# Fitting a two-helix minibinder to a Nudix hydrolase domain

A surface that mixes exposed nonpolar groups with carboxylates poses a chemical problem: a binder must cover the former without stranding the latter away from water or a polar partner. The target here, a Nudix hydrolase domain-containing protein from the Bacteroidota/Chlorobiota group, presented such a surface to a 65-residue minibinder. All structures and binding outcomes below were predicted, not measured.

Target sequence: MATIYNPEQKMSLPLENDFIPHLAFDSVIFGFSGEKLKILLMEYHNTAWLALPGGFVGKNENLNDAVRRGLQERTGLDKIYLEQFYTFGDLARFKPEIMQTILAANGHQVAAENWMLDRFVSVAYYALINYHEVEPKPDALSDSIAWYDVDALPELILDHSEIVKKALETLKSNIDRKLVSMNLLPPRFTIKELQQVYEAILGEKLRRTTFQRKILSLDILERHEKLYSGKSHKAPFLYSFKGNQMGN

Starting binder: SREAIIEIVREFLRQFRRRLRPMLKEIGDGKLSPEERRAAIEELARFLEKSGRFLKFLIRMAANA

Folding the sequences together gives this model.
Amino acid sequence: MATIYNPEQKMSLPLENDFIPHLAFDSVIFGFSGEKLKILLMEYHNTAWLALPGGFVGKNENLNDAVRRGLQERTGLDKIYLEQFYTFGDLARFKPEIMQTILAANGHQVAAENWMLDRFVSVAYYALINYHEVEPKPDALSDSIAWYDVDALPELILDHSEIVKKALETLKSNIDRKLVSMNLLPPRFTIKELQQVYEAILGEKLRRTTFQRKILSLDILERHEKLYSGKSHKAPFLYSFKGNQMGN
Amino acid sequence: SREAIIEIVREFLRQFRRRLRPMLKEIGDGKLSPEERRAAIEELARFLEKSGRFLKFLIRMAANA
Repeated sequence: MATIYNPEQKMSLPLENDFIPHLAFDSVIFGFSGEKLKILLMEYHNTAWLALPGGFVGKNENLNDAVRRGLQERTGLDKIYLEQFYTFGDLARFKPEIMQTILAANGHQVAAENWMLDRFVSVAYYALINYHEVEPKPDALSDSIAWYDVDALPELILDHSEIVKKALETLKSNIDRKLVSMNLLPPRFTIKELQQVYEAILGEKLRRTTFQRKILSLDILERHEKLYSGKSHKAPFLYSFKGNQMGN
Repeated sequence: SREAIIEIVREFLRQFRRRLRPMLKEIGDGKLSPEERRAAIEELARFLEKSGRFLKFLIRMAANA
């Protein structure tokens, strides 16, 4: 459902005294359901520019709480486990004319000295979710929010394409742990089903026997009875993740 | 300033080209059903209309600077 921007419900500008200056956050939300890895991007209101959902941290707000609140405000998503992975602070990310244009397109003309036009570092977070189980919704900052294929991403504003690249590297490095903590598979699944998820996220084909040996050696699976589908020979075993809980 | 306006227009053109090219390629490759092709053309039209409004807004903003 597309939410139409209502000028009478235009957001008030964040006041400098309410927020930590020079500190922002951005979230890379990876979505998966079966075959392709996607990320969630917003289109800034009255522009053609795509960006990650982000925000500012309240002066009296814990960082992780701000990131969860910001994601909920920008996208409607809640109960998402967000994990910090990097901080982006290169001088080249400072582009005040881009931020000024975004604010102006939202109906806010601000002076060049406005705090939101200053240089920011961004603390970046990522998550991996089953995107068919959620329905993101835009807020007043965006004309649309949608899932984009990781393999065919459009160009993003500021340094957000670099943030996505680093998030993807981080996801791949932590794939075993992230999959245990996510409900991307049915409660019982075959090794083939698990391998397909790995291949889609890693972006490469894996040899069946090599994958099976690796994944069983991690000791993260519990084996159950064979899957019976009317073909009694070659029926695969079913597995579940041990514990099946968000840890830490 | 004039330098800031030039930078904004450059960013607009960069983003516009990067979004437009895949849309045109999808339509021109001939792999879509008639219904899919029609939907892709409608999406392209919406993108062009939105981009035109945004460019007009940028020009108006520059004229007021």

Binder helix 1 ran from target Glu97 past Trp49 to the loop bearing Glu155. Helix 2 faced target Glu43, Asp143 and a helical patch comprising Thr101, Ala104 and Ala105. Each round edited the baseline, the best design up to that point.

## Round 1

Binder Phe57 was changed to Tyr, and predicted affinity fell. The phenyl ring, on helix 2, had rested against target Ala104 and Ala105, whose methyl groups offer a hydroxyl no partner. That mismatch may have mattered, but the variant could not be placed reliably on the target. The edit was dropped.

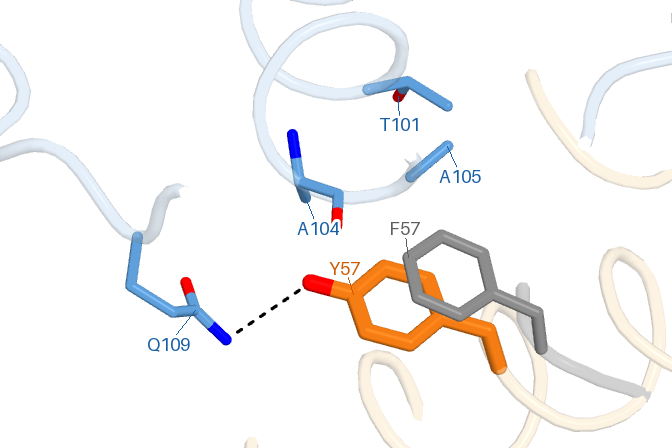
Phe57 to Tyr near target Thr101, Ala104 and Ala105, with the old side chain gray, the new one orange and target residues blue. The close-ups each come from a single predicted structure, whose polar contacts are dashed; the text follows the consensus of the predictions, so the two can differ.

## Round 2

With binder Phe57 changed to Arg, the variant was predicted to bind more weakly than the baseline. No dependable complex emerged. A charged, flexible side chain was presumably a poor cover for the target's alanines, and Phe57 stayed.

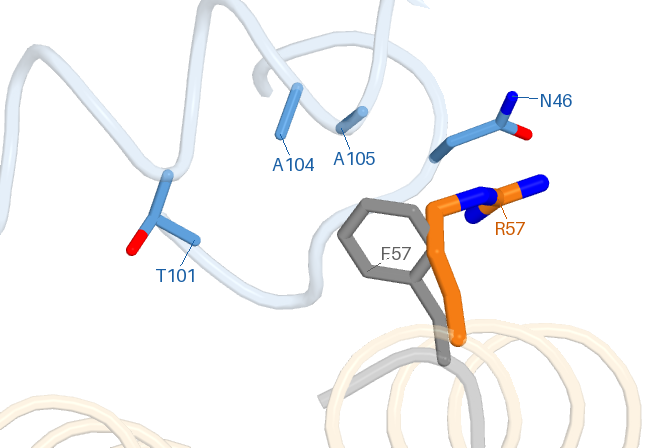
Phe57 to Arg near target Asn46, Thr101, Ala104 and Ala105.

## Round 3

Changing binder Glu7 to Gln and Phe57 to Ala weakened predicted binding. Glu7, on helix 1, had lain near the like-charged target Glu97, so neutralizing it should have eased repulsion, whereas Ala57 gave up the ring covering Ala104 and Ala105. The binding mode became uncertain, and the effects could not be separated. Neither edit was kept.

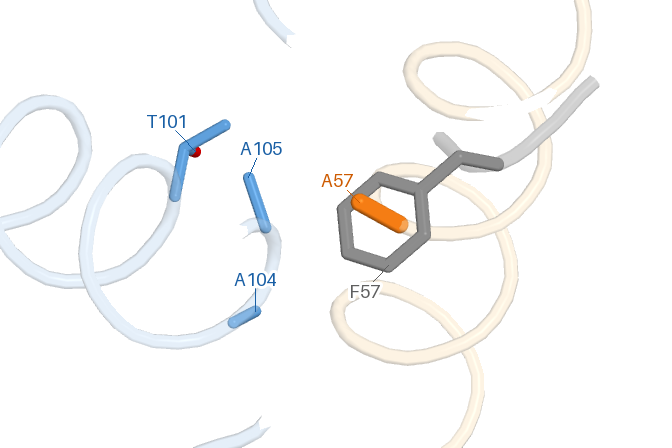
Phe57 to Ala near target Thr101, Ala104 and Ala105.

## Round 4

After binder Phe54 to Gln and Phe57 to Lys, computed affinity was reduced. Phe54 had nestled among target Thr47, Ala48, Trp49 and Thr101, one helical turn from Phe57. Making both positions polar probably dismantled the hydrophobic face of helix 2. The variant lacked a well-defined placement and was discarded.

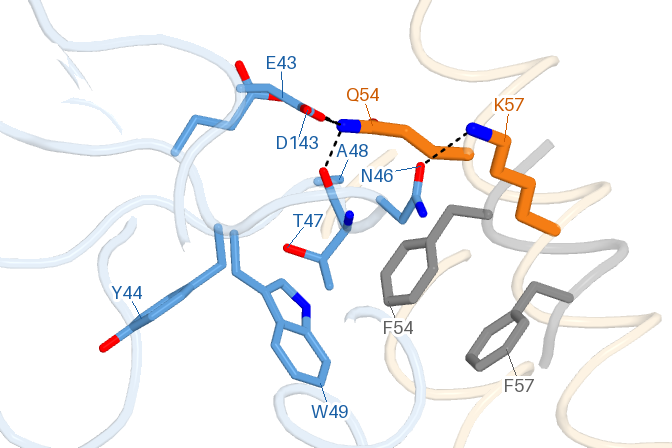
Phe54 to Gln and Phe57 to Lys, shown with target residues including Asn46, Thr47, Ala48 and Trp49.

## Round 5

The variant with binder Phe12 to Trp and Arg19 to His was predicted to be weaker than the baseline. On helix 1, Phe12 had only grazed target Trp49, but Arg19 had formed a salt bridge with Glu43, hydrogen-bonded to the Ala48 backbone and leaned on Leu50. Histidine, shorter and mostly neutral, would struggle to do the same, although the larger indole could also have interfered. No trustworthy complex resulted, and both edits were dropped.

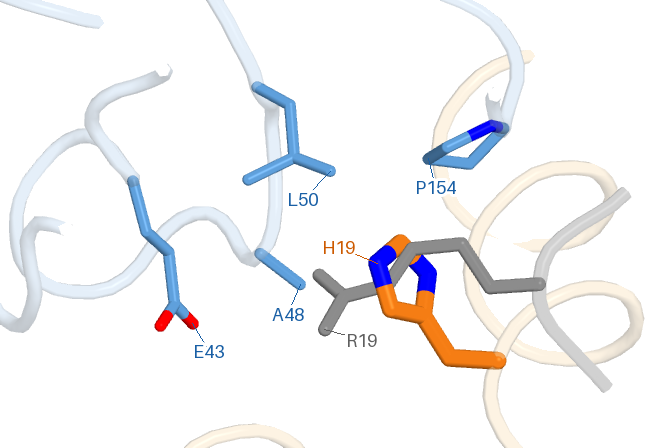
Arg19 to His near target Glu43, Ala48, Leu50 and Pro154.

## Round 6

Binder Arg18 to Asn strengthened predicted binding. This helix 1 position exchanged a salt bridge with target Glu155 for a hydrogen bond while staying in contact with it. On helix 2, Phe47 and Lys50 gained contact with target Ala48, and Phe54 lost it.

Binder Arg14 had also been paired with Glu155, so Arg18 may have been redundant, and a short amide has less freedom to lose on binding. Asn18 entered the baseline.

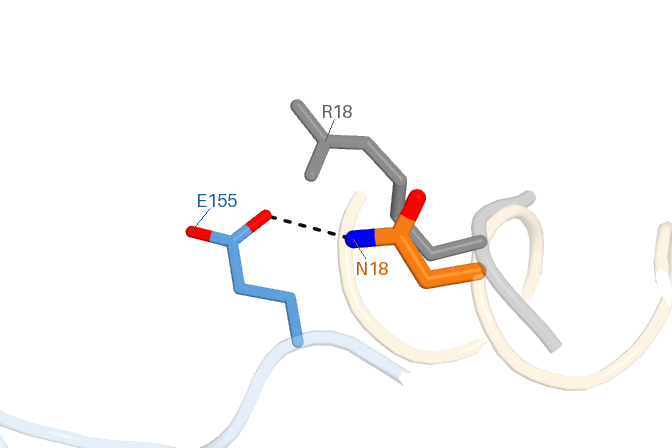
Arg18 to Asn beside target Glu155.

## Round 7

Following binder Ser51 to Ala, predicted affinity dropped sharply, and the binder could no longer be positioned with confidence. Ser51, on helix 2, had merely brushed target Ala48, so its contacts did not explain the loss. The serine was retained.

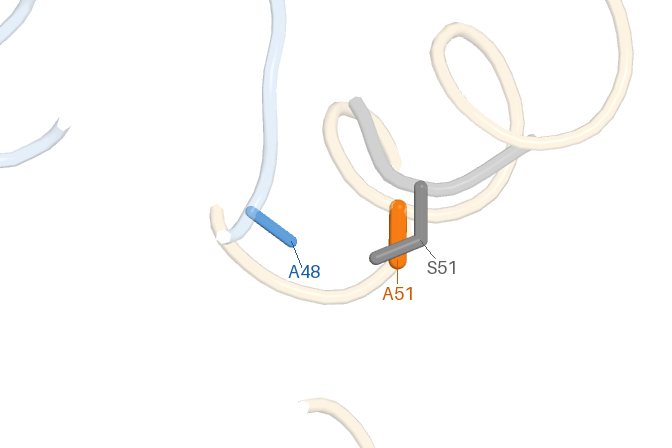
Ser51 to Ala beside target Ala48.

## Round 8

With binder Phe12 to Trp and Gln15 to Trp, the variant was expected to bind far more weakly than the baseline. Gln15 had fitted against target Trp49 and Ile157 and hydrogen-bonded to the Leu156 backbone, while Phe12 lay at the fringe of Trp49. Adjacent indoles may have crowded this part of helix 1, but no reliable structure emerged to show it. Both edits were rejected.

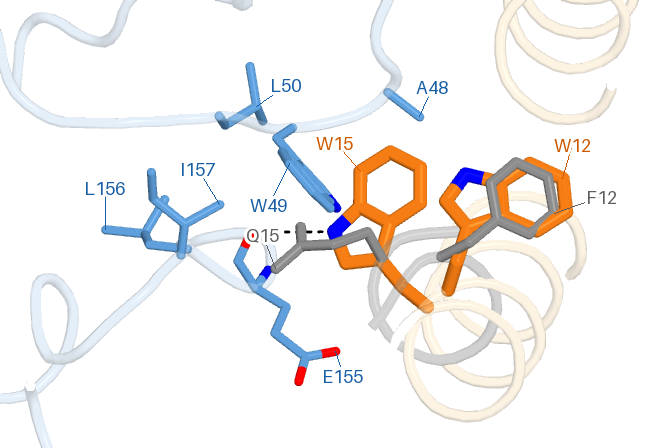
Gln15 to Trp and Phe12 to Trp near target Trp49, Glu155, Leu156 and Ile157.

## Round 9

Binder Phe54 to Ser greatly weakened modelled binding and left the complex poorly defined. In the baseline, the ring touched target Asn46, Thr47, Trp49 and Thr101, spanning the gap between the Trp49 strand and the Thr101 helix. Serine probably left that space unfilled. This single edit showed the importance of Phe54, which was kept.

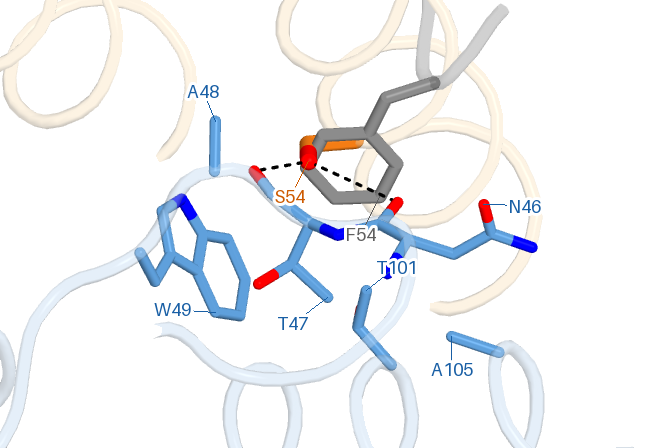
Phe54 to Ser amid target Asn46, Thr47, Trp49 and Thr101.

## Round 10

After binder Ile8 to Val and Gln15 to Leu, predicted affinity improved. Val8, on helix 1, kept contact with target Glu97 and added Thr101. Leu15 lay against Trp49 and Glu155, giving up the Ile157 contact and the hydrogen bond to Leu156. Binder Glu11 lost contact with Trp49, and Arg14 no longer approached the like-charged target Lys95.

Leucine suits an exposed indole, and the smaller valine may have let the helix settle differently. Neither could be credited alone, and both were carried forward.

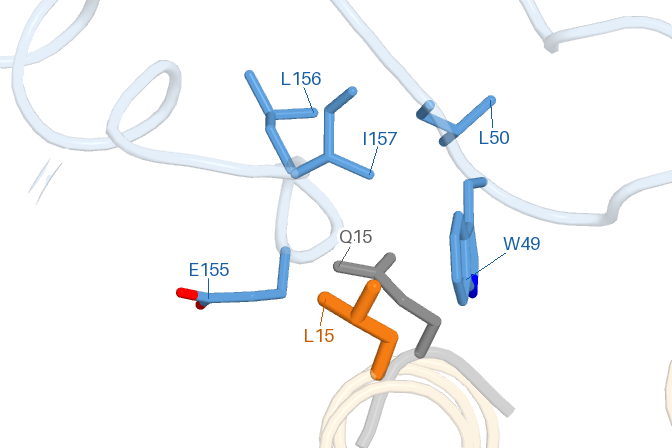
Gln15 to Leu near target Trp49, Glu155, Leu156 and Ile157.

## Round 11

The variant with binder Leu15 to Ile and Arg19 to Tyr was predicted to be weaker than the baseline. Ile15 still met target Trp49 but lost Glu155. Tyr19 retained only the Pro154 contact, forfeiting the Glu43 salt bridge, the Ala48 backbone hydrogen bond and the contact with Leu50. Binder Glu11 returned to Trp49, evidently without compensating. The lost polar interactions were a plausible cause, though not an isolated one, and both edits were discarded.

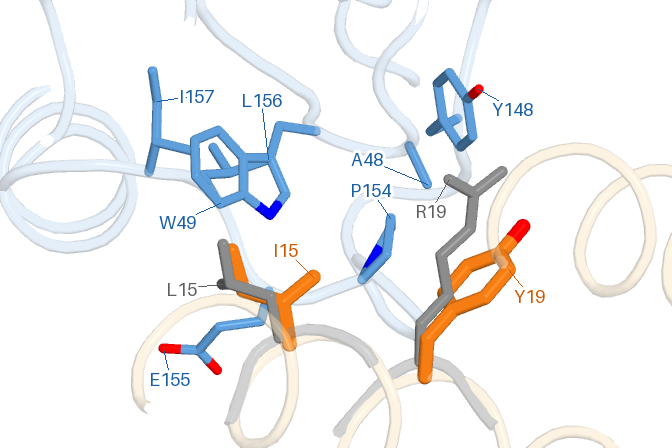
Leu15 to Ile and Arg19 to Tyr near target Ala48, Trp49, Pro154 and Glu155.

## Round 12

Changing binder Lys50 to Gln and Phe57 to Tyr weakened computed binding. Lys50 had formed salt bridges with target Glu43 and Asp143 while lying along Thr47 and Ala48. Gln50 offered just a hydrogen bond to Asp143, and a neutral amide cannot balance clustered carboxylates. Tyr57 touched Ala104 but no longer Ala105. Since it had already fared worse alone, the cost of Gln50 remained uncertain. Neither was kept.

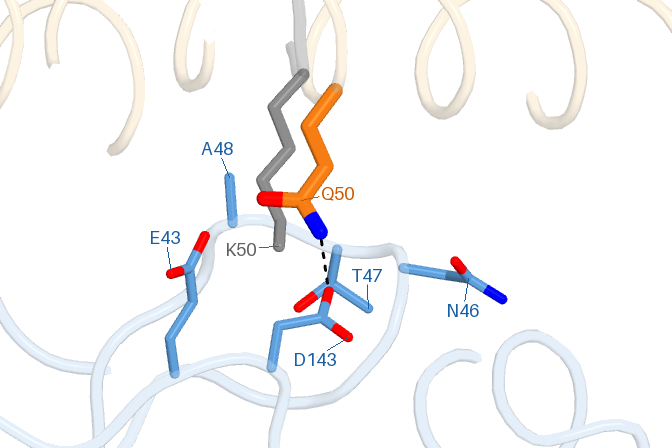
Lys50 to Gln near target Glu43, Thr47, Ala48 and Asp143.

## Round 13

With binder Val8 changed to Arg, predicted affinity fell steeply. Valine had sat against target Glu97 and Thr101. A cation might seem to suit the glutamate, yet the variant found no convincing placement. Because both Ile and Val had fitted, the position probably called for a compact nonpolar group. Val8 stayed.

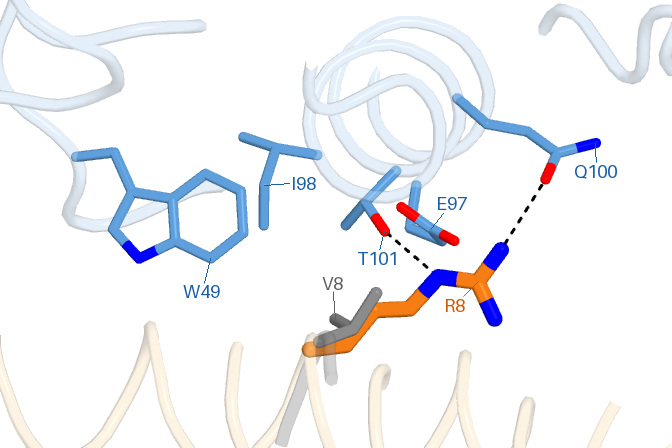
Val8 to Arg near target Trp49, Glu97, Ile98 and Thr101.

## Round 14

The variant with binder Arg14 to Asn and Phe47 to Ala was predicted to bind much more weakly than the baseline. Arg14 had provided the remaining salt bridge to target Glu155, and Phe47 had covered Ala48. Removing either the charge or the ring could have been responsible, and the complex was too uncertain to tell. Both edits were dropped.

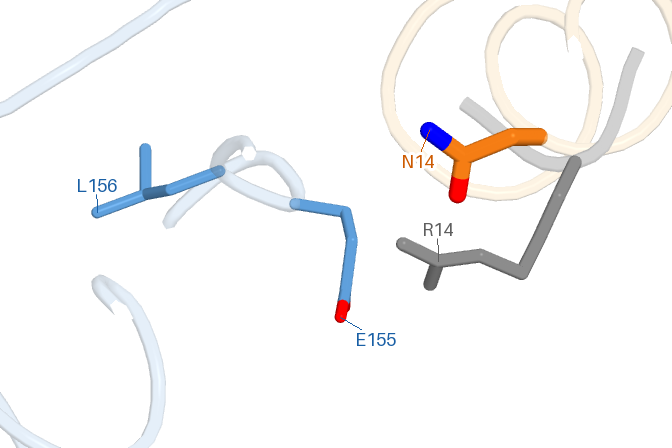
Arg14 to Asn near target Glu155 and Leu156, with the variant laid onto the earlier design's pose.

## Round 15

Binder Ala4 to Pro and Phe54 to Trp greatly weakened predicted binding. Ala4 had made only marginal contact with target Glu97, but proline can disturb the start of a helix. Tryptophan may also have overfilled the space that Phe54 occupied among Thr47, Trp49 and Thr101. No reliable structure distinguished these possibilities, and neither edit survived.

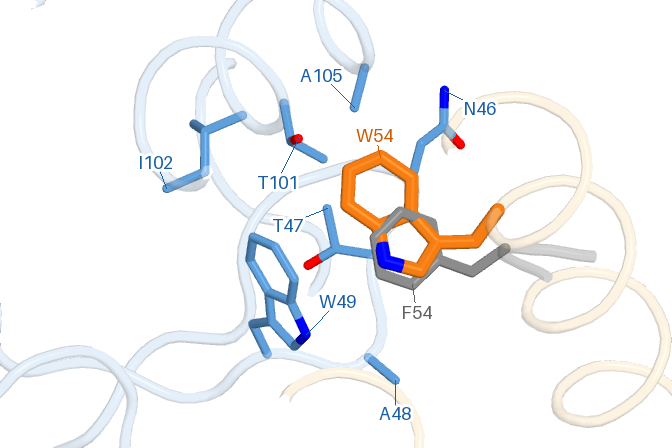
Phe54 to Trp near target Thr47, Trp49, Thr101 and Ile102.

## Round 16

After binder Glu7 to Arg and Pro22 to Val, predicted affinity improved greatly. Glu7 had by now scarcely touched target Glu97, whereas Arg7 formed a salt bridge with it. Farther along helix 1, Pro22 had made no consistent contact, but Val22 settled against Ala152 and Pro154. Binder Asn18 also gained a hydrogen bond to the Glu155 backbone.

The pair thus added a complementary charge at one end of the interface and nonpolar contact at the other. Removing proline may also have steadied the helix. The separate contributions were unknown, and both edits joined the baseline.

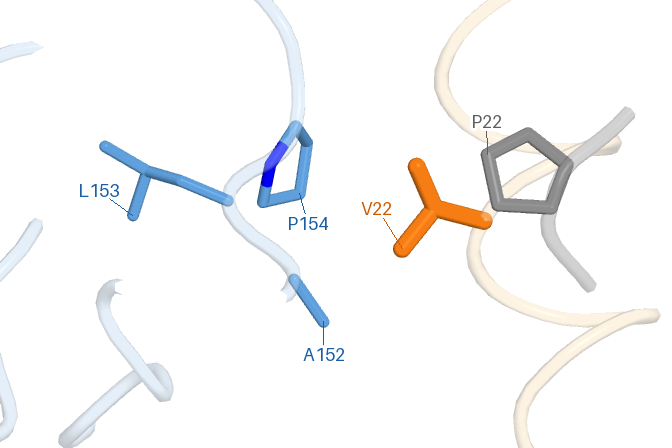
Pro22 to Val near target Ala152, Leu153 and Pro154.

## Round 17

With binder Phe12 changed to Tyr, the variant was predicted to bind about as well as the baseline. Both rings only skimmed target Trp49, so the hydroxyl apparently had little bearing on the interface. Phe12 was retained.

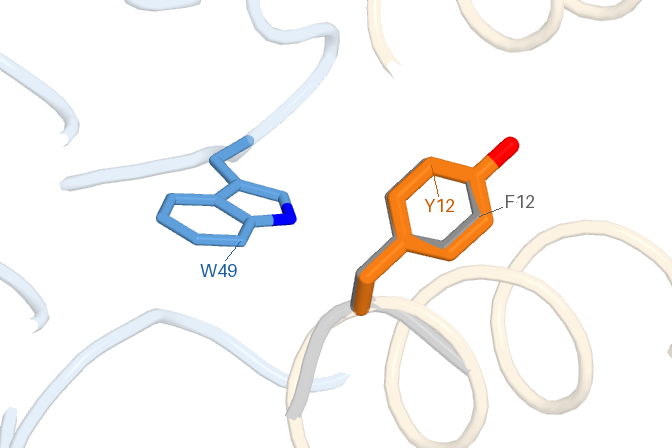
Phe12 to Tyr beside target Trp49.

## The resulting design

The best design came from round 16 and differed from the start by Glu7 to Arg, Ile8 to Val, Gln15 to Leu, Arg18 to Asn and Pro22 to Val. Its interface was modelled with confidence, and its predicted binding was far stronger than that of the starting binder.

Final binder: SREAIIRVVREFLRLFRNRLRVMLKEIGDGKLSPEERRAAIEELARFLEKSGRFLKFLIRMAANA

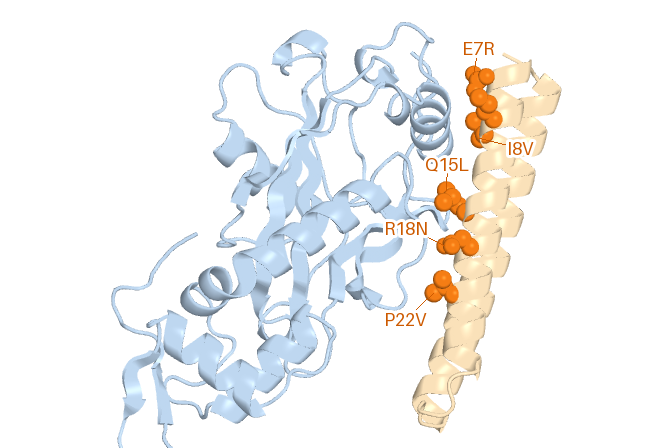
The final complex, with the target pale blue, the binder pale orange and side chains that differ from the start as orange spheres.

## What the target wants

The predictions favored nonpolar side chains of suitable size: binder Phe54 against target Thr47, Trp49 and Thr101, and Phe57 over Ala104 and Ala105. Smaller aliphatic groups completed the cover, with Val8 on Glu97 and Thr101, Leu15 on Trp49, and Val22 on Ala152 and Pro154. Binder Phe47 rested on Ala48.

They also favored long cations facing the target's carboxylates: Arg7 at Glu97, Arg14 at Glu155, Arg19 at Glu43, and Lys50 at Glu43 and Asp143. Evidence for these, as for positions 15, 22 and 47, came from paired edits. Position 18 was an exception, where neutral Asn beside Glu155 outperformed Arg.

The predictions argued against Arg at position 8, Ser at 54, Tyr or Arg at 57 and, for reasons unexplained, Ala at 51. Less certainly, they discouraged removing the cations at 14, 19 and 50, placing Trp at 12, 15 or 54, or introducing Pro at 4.